# Reading a Binder Against TsaE, One Mutation at a Time

What does a small protein meet when it settles on this target? The target is the tRNA threonylcarbamoyladenosine biosynthesis protein TsaE, from Bacteria, which helps make a modified base in tRNA. The binder, a minibinder of 72 residues, covers a surface built from helices, strands and loops, where greasy side chains sit among charged ones.

Target sequence: MAFAHFENQIPTTEWFCESVAETREAGRQLAGLLRGGEVLSLEGPLGAGKTTFVQGLAEGLGCRADEVSSPTFTLVHEYPDGRLPLVHLDLYRLDSPDELAALGFDDLLAGTTIAALEWGDKFPEALPPGVWRFVFSMDGEARKIRRMP

Starting binder sequence: ESKLVKAIRKAMREFDKRLDELEGDEAAEAALKAIEDVLKAAKEDEGVDEEKALAFVALVLFILLRKWRRRR

Predicted starting complex, target first:
């Protein structure tokens, strides 16, 4: 059975990355497709390149290089100065959708802000419709990033 | 509903009610009060360890200050 095909010249939906630099480049390429207000769910195990991809996204939006840092010790990072505002959020430590709702997550998503959510698949019912889902996986030393239909 | 969730929801509502009237120093004081209330509730919640409590305090602070900045 053939799987679904895109009818238009749809931007890249799958990246094979053999290095940190290529993973950052994938993020930069995705930034070119964003119009404002998108929610990106970044799903996959630790070490699969989610944080590096967000760094590339911030770079692609034109954020200052000195603001692009590893958020491994912070759960929220804001990049306000690019073409579109970007908020990077790590949902790992949340244990229920009630916690996300109590934080006013919907208000966080207002306007043109791009929300990049690591571990976004923890509470799929809590995410708005139209979320862009990206599944990160490891293939030896390489990383694969696939946007789900 | 957990004590953490109740405290966060209350803090958000109270901050929202005063959002337009707060000046810089007053906004910081209101945010600190909200964080103290959230942290107290987190310490009383059996399902919340120290790392989670700190994570939620950071998130609440970020969200409150962001709300305040966007109103300016």
């Amino acid at each position: 059975m053939a799987f679904a095909h895109f009818e238009n010249q749809i931007p890249t939906t799958e990246w094979f990355c053999e290095s940190v630099a290529e993973t950052r480049e994938a993020g930069r390429q995705l930034a070119g497709l964003l119009r404002g207000g998108e929610v990106l769910s970044l799903e996959g195990p630790l070490g699969a390149g989610k944080t590096t991809f967000v760094q590339g996204l911030a770079e692609g939006l034109g954020c200052r290089a000195d603001e692009v840092s590893s958020p491994t010790f912070t759960l929220v990072h804001e990049y306000p100065d690019g073409r579109l505002p970007l908020v990077h959020l790590d949902l790992y430590r949340l244990d229920s959708p009630d916690e996300l709702a109590a934080l006013g997550f919907d208000d966080l998503l207002a306007g043109t802000t791009i929300a990049a959510l690591e571990w976004g698949d923890k509470f799929p019912e809590a995410l708005p419709p139209g979320v862009w889902r990206f599944v990160f996986s490891m293939d030896g030393e390489a990383r694969k990033i696939r946007r789900m239909p | 509903e957990s004590k953490l969730v109740k405290a966060i929801r209350k803090a958000m509502r109270e901050f929202d009610k005063r959002l337009d009237e707060l000046e810089g120093d007053e906004a910081a004081e209101a945010a600190l009060k909200a964080i103290e209330d959230v942290l107290k509730a987190a310490k009383e919640d059996e399902g919340v360890d120290e790392e989670k409590a700190l994570a939620f305090v950071a998130l609440v602070l970020f969200i409150l200050l962001r709300k305040w900045r966007r109103r300016r």

On the target, the greasy part includes L75, V76, L94, A102, L103 and L108. The charges are mostly acidic, E78, D95, D98, E99 and D107, with R93 as a basic exception. The starting binder meets this surface with its helices 1 and 3. Both the structures and the effects described here are computed, the effects being judged from modelled interfaces and not from any experiment.

## F to Y at position 56

What happens if F56, in the binder's helix 3, becomes tyrosine? The phenylalanine lies against the target's L94, E99 and L103, and the mutation keeps the ring but adds a hydroxyl.

The variant is predicted to destabilize the complex strongly, so the starting design remains the best design so far. The model does not place Y56 reliably, so its contacts cannot be read. A likely reason is that the added polar group is poorly suited to a spot beside two leucines.

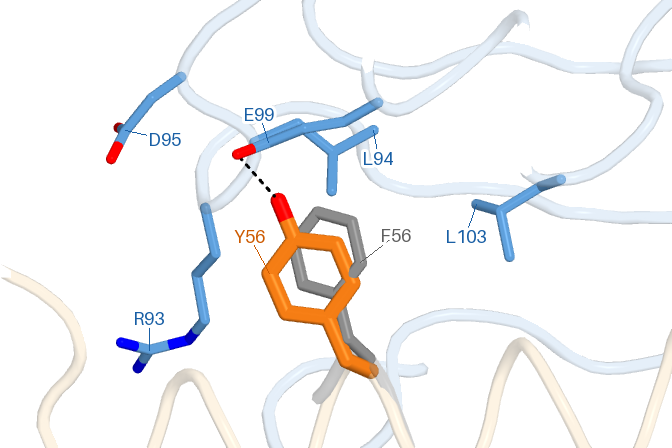
Close-up of F to Y at position 56 with the target's R93, L94, D95, E99 and L103; the old side chain is gray, the new one orange and the target's residues blue. The close-ups each come from a single predicted structure, whose polar contacts are dashed; the text follows the consensus of the predictions, so the two can differ.

## F to T at position 62

Can a small side chain do the work of F62? This helix 3 residue of the binder rests on the target's V76 and E78, and threonine is both smaller and more polar.

In the prediction, the variant comes out far behind, and F62 stays. No dependable position emerges for T62. Probably threonine is too small to replace the greasy surface that the aromatic ring offers V76.

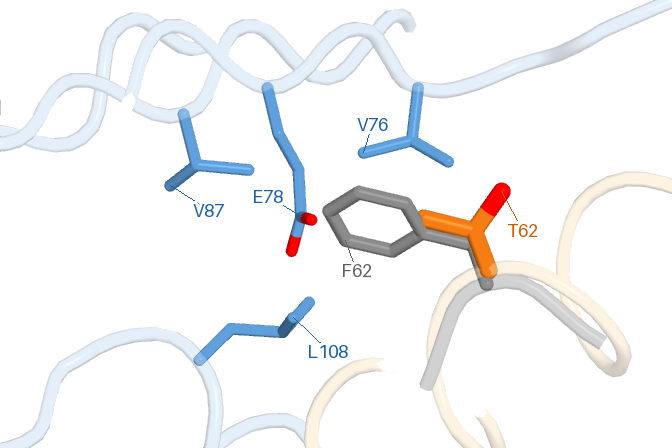
Close-up of F to T at position 62 with the target's V76, E78, V87 and L108.

## I to M at position 8

Does one greasy side chain serve as well as another? I8, in the binder's helix 1, touches the target's A102 and L103. Methionine is also hydrophobic, but longer and more flexible.

This variant is predicted to bind much more weakly, and I8 is kept. The modelled position of M8 is too uncertain to interpret. Since greasiness hardly changes, the difference in shape is the likelier cause.

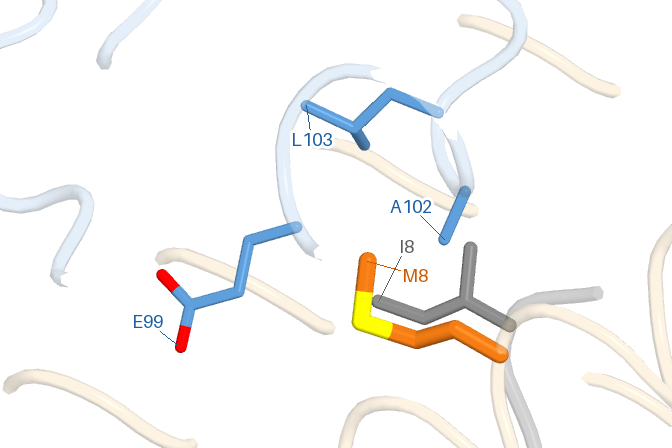
Close-up of I to M at position 8 with the target's E99, A102 and L103.

## R to F at position 66

What if a charged residue gives way to an aromatic one? R66, in helix 3 of the binder, forms a salt bridge with the target's E78, hydrogen-bonds to the backbone of L108 and also lies against the L108 side chain. Phenylalanine can make neither polar contact with its side chain.

The variant is predicted to stabilize the complex by a large margin, and it becomes the best design so far, with F66 carried forward. F66 lies against E78 and L108. Elsewhere, the binder's E51 and A55 now touch R93, and I63 reaches L108. The gain suggests that a greasy ring beside L108 is worth more here than the lost polar contacts.

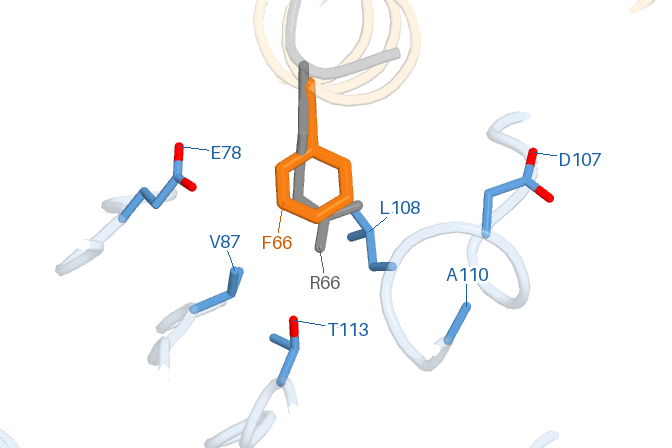
Close-up of R to F at position 66 with the target's E78, V87, D107, L108, A110 and T113.

## V to Q at 5, K to E at 43, F to L at 56, F to R at 66

How do four mutations fare together? In helix 1, V5 touches the target's D98 and E99. In helix 2, K43 has no steady contact with the target. In helix 3, F56 meets L94, E99 and L103, while F66 lies on E78 and L108; its mutation restores the starting arginine.

Together they are predicted to be strongly deleterious, and none is carried forward. Q5 keeps only D98, E43 still touches nothing steadily, and L56 has just a faint contact with L94. R66 regains its salt bridge with E78 and its bond to the L108 backbone, still touches L108, and adds a hydrogen bond to T113. K52 and L59 gain contacts with D95 and L94, but I63 loses L108 and R70 loses a hydrogen bond to the backbone of A110. The return of arginine is a plausible contributor, given the previous comparison, but the blame cannot be divided among the four.

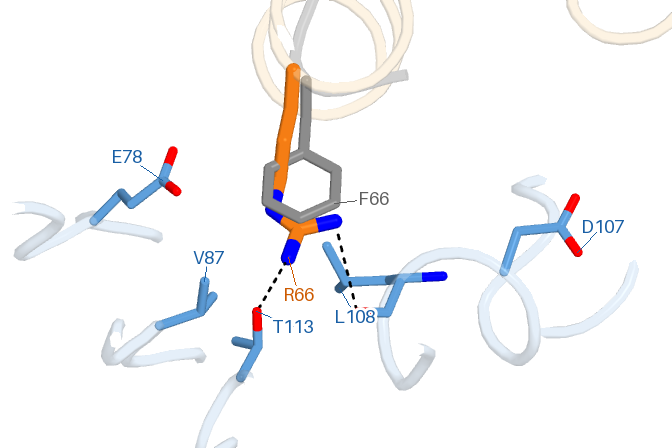
Close-up of F to R at position 66 with the target's E78, V87, D107, L108 and T113.

## V to Q at 5, F to I at 56, F to L at 62, F to R at 66

And if three phenylalanines change at once? V5 again starts on the target's D98 and E99, and F56 on L94, E99 and L103. F62 now spans V76, H77, E78 and V87, and F66 lies on E78 and L108.

The variant comes out far behind in the prediction, leaving the best design so far unchanged. None of the four new side chains has a trustworthy position. Losing three aromatic rings may well remove too much greasy surface, though no single mutation can be singled out.

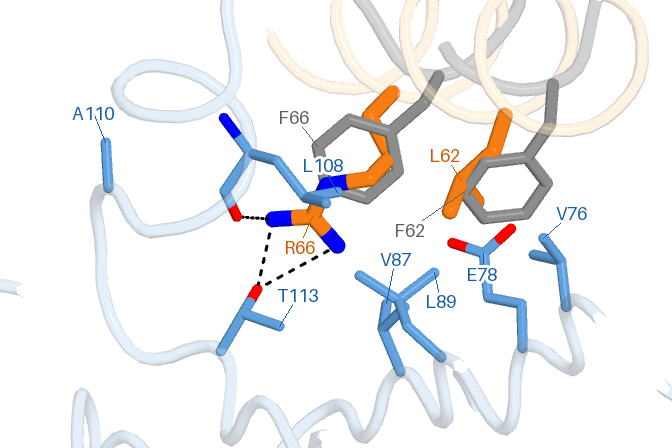
Close-up of F to R at position 66 and F to L at position 62 with the target's V76, E78, V87, L89, L108, A110 and T113.

## K to R at 10, E to D at 23, F to L at 56, R to Q at 72

What if only one of four mutations falls at the interface? K10 in helix 1, E23 in a loop and R72 at the binder's end have no steady contact with the target. F56 does, touching L94, E99 and L103.

This combination is predicted to bind more tightly, a plain gain, and all four mutations are carried forward. R10, D23 and Q72 still make no steady contact, and L56 only grazes L94. Meanwhile K52 gains D95, F62 gains L108, and L59 exchanges L75 for L94. Perhaps the smaller leucine lets its neighbors settle better, but the mutations arrive together, so that remains a guess.

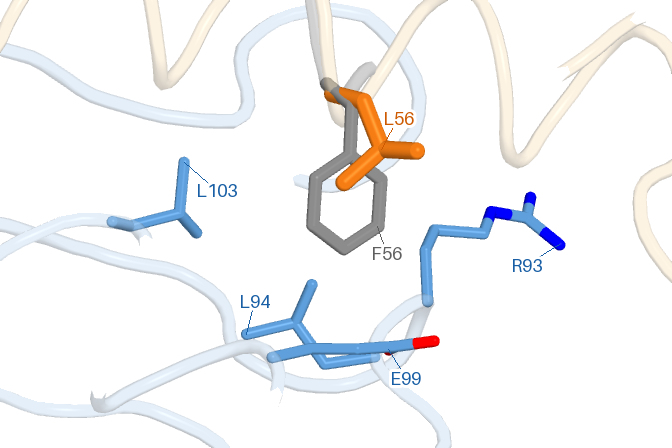
Close-up of F to L at position 56 with the target's R93, L94, E99 and L103.

## E to D at position 51

Does the length of an acidic side chain matter here? E51, in the binder's helix 3, touches the target's R93 and forms a salt bridge with it. Aspartate has the same charge on a shorter side chain.

The mutation is predicted to be neutral, and E51 stays in the best design so far. D51 keeps both the contact and the salt bridge. The shared negative charge probably explains why so little changes.

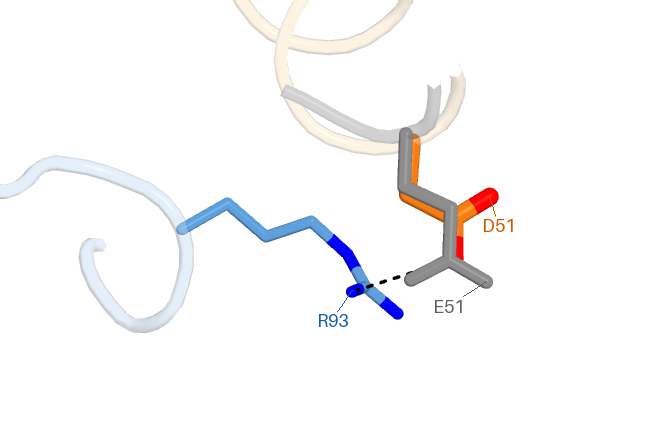
Close-up of E to D at position 51 with the target's R93.

## D to E at position 25

What can a mutation do away from the target? D25, in the binder's helix 2, has no steady contact with it, and glutamate merely lengthens the acidic side chain.

The predicted effect is negligible, and D25 is kept. E25 has no steady contact either. With the charge preserved and the target out of reach, little change is to be expected.

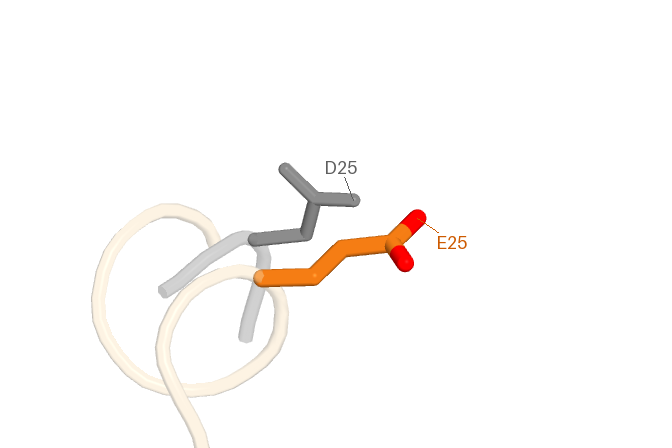
Close-up of D to E at position 25, where no target residue is close enough to be drawn.

## I to V at 8, M to E at 12, F to I at 62, I to L at 63

How much can the greasy residues be reshuffled? In helix 1, I8 touches the target's A102 and L103, and M12 touches L103. In helix 3, F62 spans V76, H77, E78, V87 and L108, while I63 meets L103 and L108.

The complex is predicted to be strongly destabilized, and all four original residues remain. The model gives no reliable placement for any of the replacements. A charged glutamate facing L103 is an obvious suspect, yet the other three mutations could also contribute.

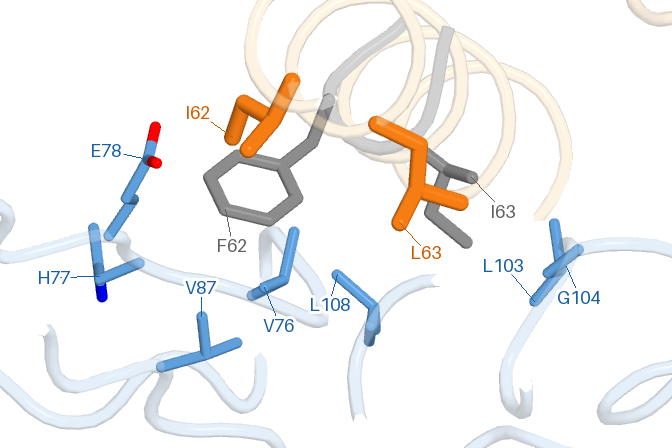
Close-up of F to I at position 62 and I to L at position 63 with the target's V76, H77, E78, V87, L103, G104 and L108.

## L to F at position 59

Would a larger greasy side chain cover more of the target? L59, in the binder's helix 3, touches L94 and L103, and phenylalanine offers a bulkier, aromatic surface.

This variant is predicted to be strongly deleterious, so L59 stays. Yet F59 touches L75, V76, L89 and L103, a longer list than before, though without L94. The contacts do not explain the loss; the ring may simply be too bulky for this place.

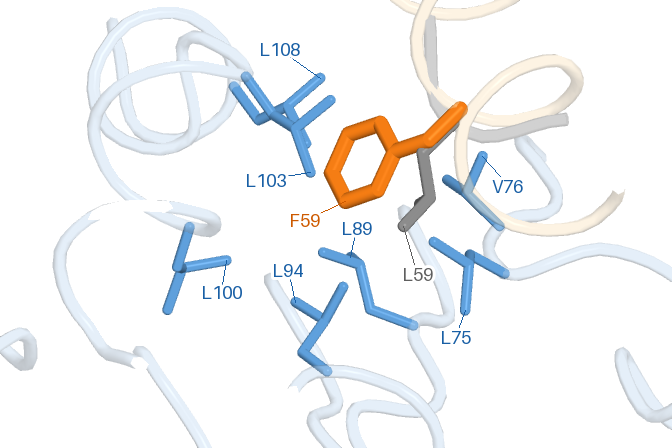
Close-up of L to F at position 59 with the target's L75, V76, L89, L94, L100, L103 and L108.

## K to R at position 43

Is arginine any different from lysine when neither is at the interface? K43, in helix 2 of the binder, has no steady contact with the target.

The prediction shows essentially no difference, and K43 is retained. R43 makes no steady contact either, and the positive charge is unchanged, which fits the result.

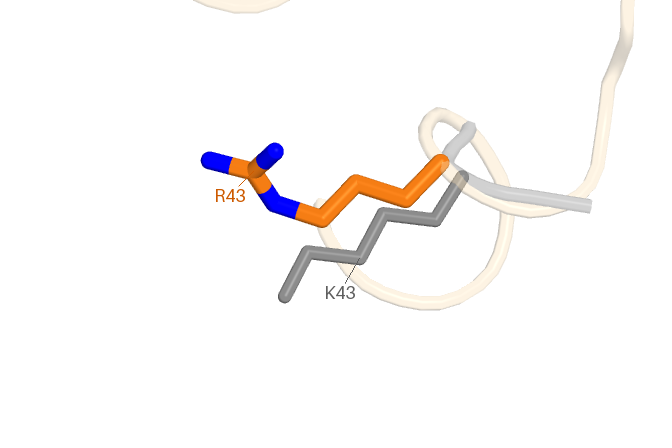
Close-up of K to R at position 43, where no target residue is close enough to be drawn.

## V to E at 5, E to N at 51, L to I at 59, F to R at 66

What if charges change at several places together? V5 touches the target's D98 and E99. E51 contacts R93 and forms a salt bridge with it, L59 meets L94 and L103, and F66 lies on E78, V87 and L108.

The variant is predicted to bind much more weakly, and nothing is carried forward. E5 gains a hydrogen bond to S96 but brings a negative charge near D98 and E99, which it still touches. N51 keeps contact with R93 without the salt bridge, and I59 trades L94 for L89. R66 keeps its three contacts and adds a salt bridge with E78 and a hydrogen bond to T113, while F62 and I63 lose L108. Repulsion at position 5 and the lost charge pair at 51 may both hurt, but their shares are unknown.

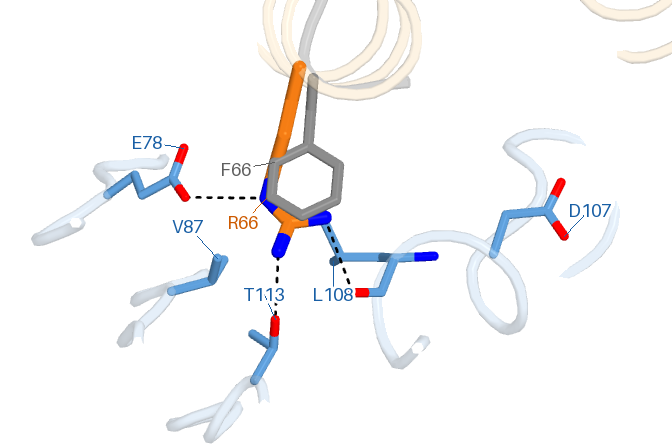
Close-up of F to R at position 66 with the target's E78, V87, D107, L108 and T113.

## V to K at 5, I to M at 8, K to H at 52, I to F at 63

Now a lysine enters helix 1 while another leaves helix 3: what follows? V5 touches the target's D98 and E99, and I8 touches A102 and L103. K52 contacts D95 and forms salt bridges with D95 and E99, and I63 meets L103 and L108.

In the prediction the variant falls far behind, and the best design so far stands. K5 hydrogen-bonds to S96 but no longer touches D98 or E99. M8 and F63 keep their predecessors' contacts, and H52 replaces the salt bridges with hydrogen bonds to D95 and E99. L56, L59 and V60 gain E99, L75 and L103, while F62 loses L108. Weaker charge pairing at position 52 may matter, though the mixture prevents a firm verdict.

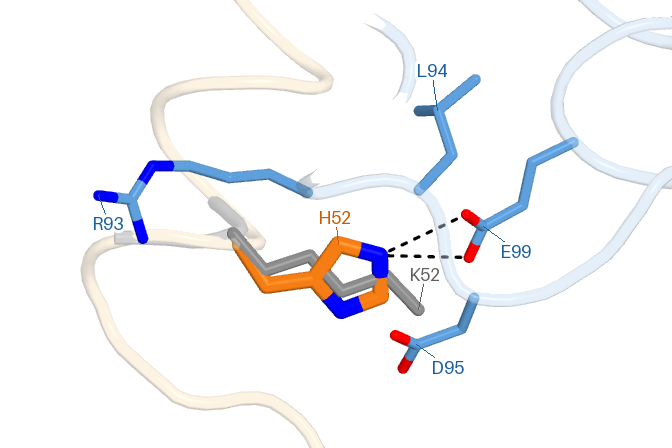
Close-up of K to H at position 52 with the target's R93, L94, D95 and E99.

## L to Y at position 54

Can an aromatic residue add something at the interface's edge? L54, in the binder's helix 3, has only a faint contact with the target's L75, and tyrosine is larger.

The mutation is predicted to be neutral, so L54 stays. Y54 does touch more, lying against F73 and L75. Why these contacts bring no gain is not clear from the model.

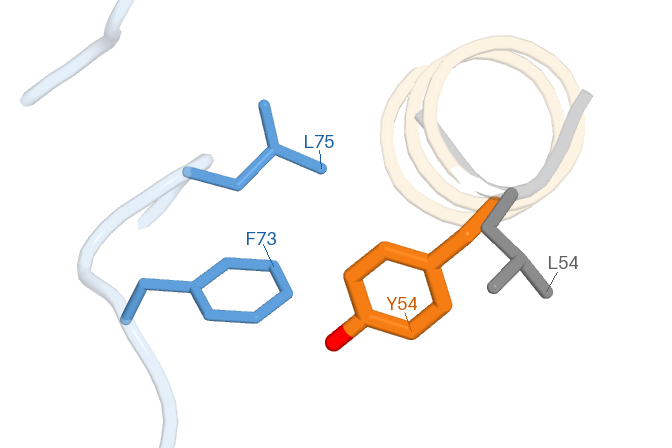
Close-up of L to Y at position 54 with the target's F73 and L75.

## M to L at position 12

Are methionine and leucine interchangeable against the target's L103? M12, in the binder's helix 1, touches that residue, and leucine is also greasy but shorter and branched.

The variant is predicted to destabilize the complex strongly, and M12 is kept. L12 still touches L103, though F62 loses its contact with L108. That change seems small beside the size of the effect; a poorer fit of the branched side chain is possible, but unproven.

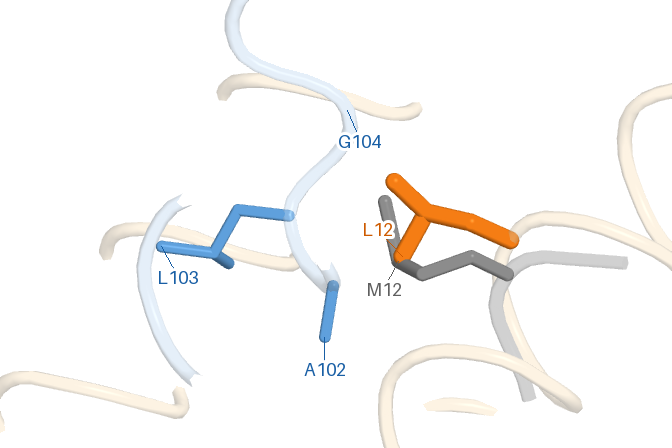
Close-up of M to L at position 12 with the target's A102, L103 and G104.

## The final design

Which design is left standing? It is the one carrying R to F at position 66, together with K to R at 10, E to D at 23, F to L at 56 and R to Q at 72. It is predicted to bind far more tightly than the starting design; whether it binds in reality is unknown.

Final binder sequence: ESKLVKAIRRAMREFDKRLDELDGDEAAEAALKAIEDVLKAAKEDEGVDEEKALALVALVLFILLFKWRRRQ

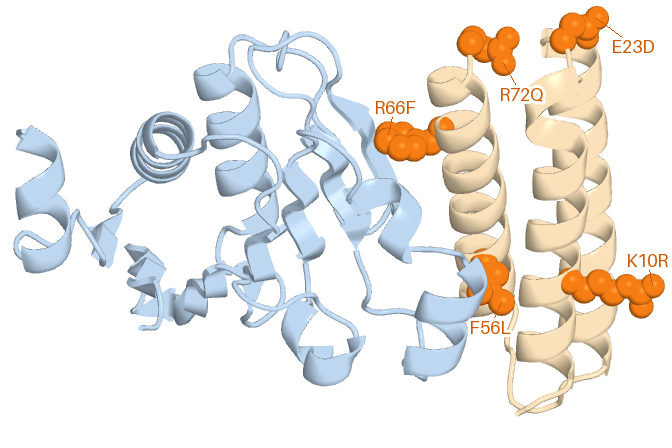
The whole final complex, with the target pale blue, the binder pale orange and the side chains that differ from the start shown as orange spheres.

## What this target wants from a binder

Where does the interface do its work? The predictions favor a greasy core on the binder's helices 1 and 3, with shapes that are hard to exchange. Isoleucine at 8, methionine at 12 and leucine at 59 each outperform the single replacement tried alone: methionine, leucine and phenylalanine, respectively. At 62, phenylalanine is strongly favored over threonine. Isoleucine at 63 is kept, but its replacements appear only in mixtures.

Position 66 gives the clearest lesson: phenylalanine is favored over arginine beside the target's L108, even at the cost of a salt bridge with E78. At 56, tyrosine is disfavored, while leucine belongs to a successful combination that does not isolate its effect.

Around this core, charge should complement the target. An acid at 51, glutamate or aspartate, pairs with R93, and lysine at 52 pairs with D95 and E99, though its replacement is never tested alone. Valine at 5 is retained beside D98 and E99, but its alternatives also come only in mixtures.

What should be avoided? The predictions count against a hydroxyl at 56, a small polar residue at 62 and an exchange of greasy shapes made on hydrophobicity alone. Nor is a longer list of contacts a safe guide: phenylalanine at 59 and tyrosine at 54 both touch more of the target, and neither is predicted to help.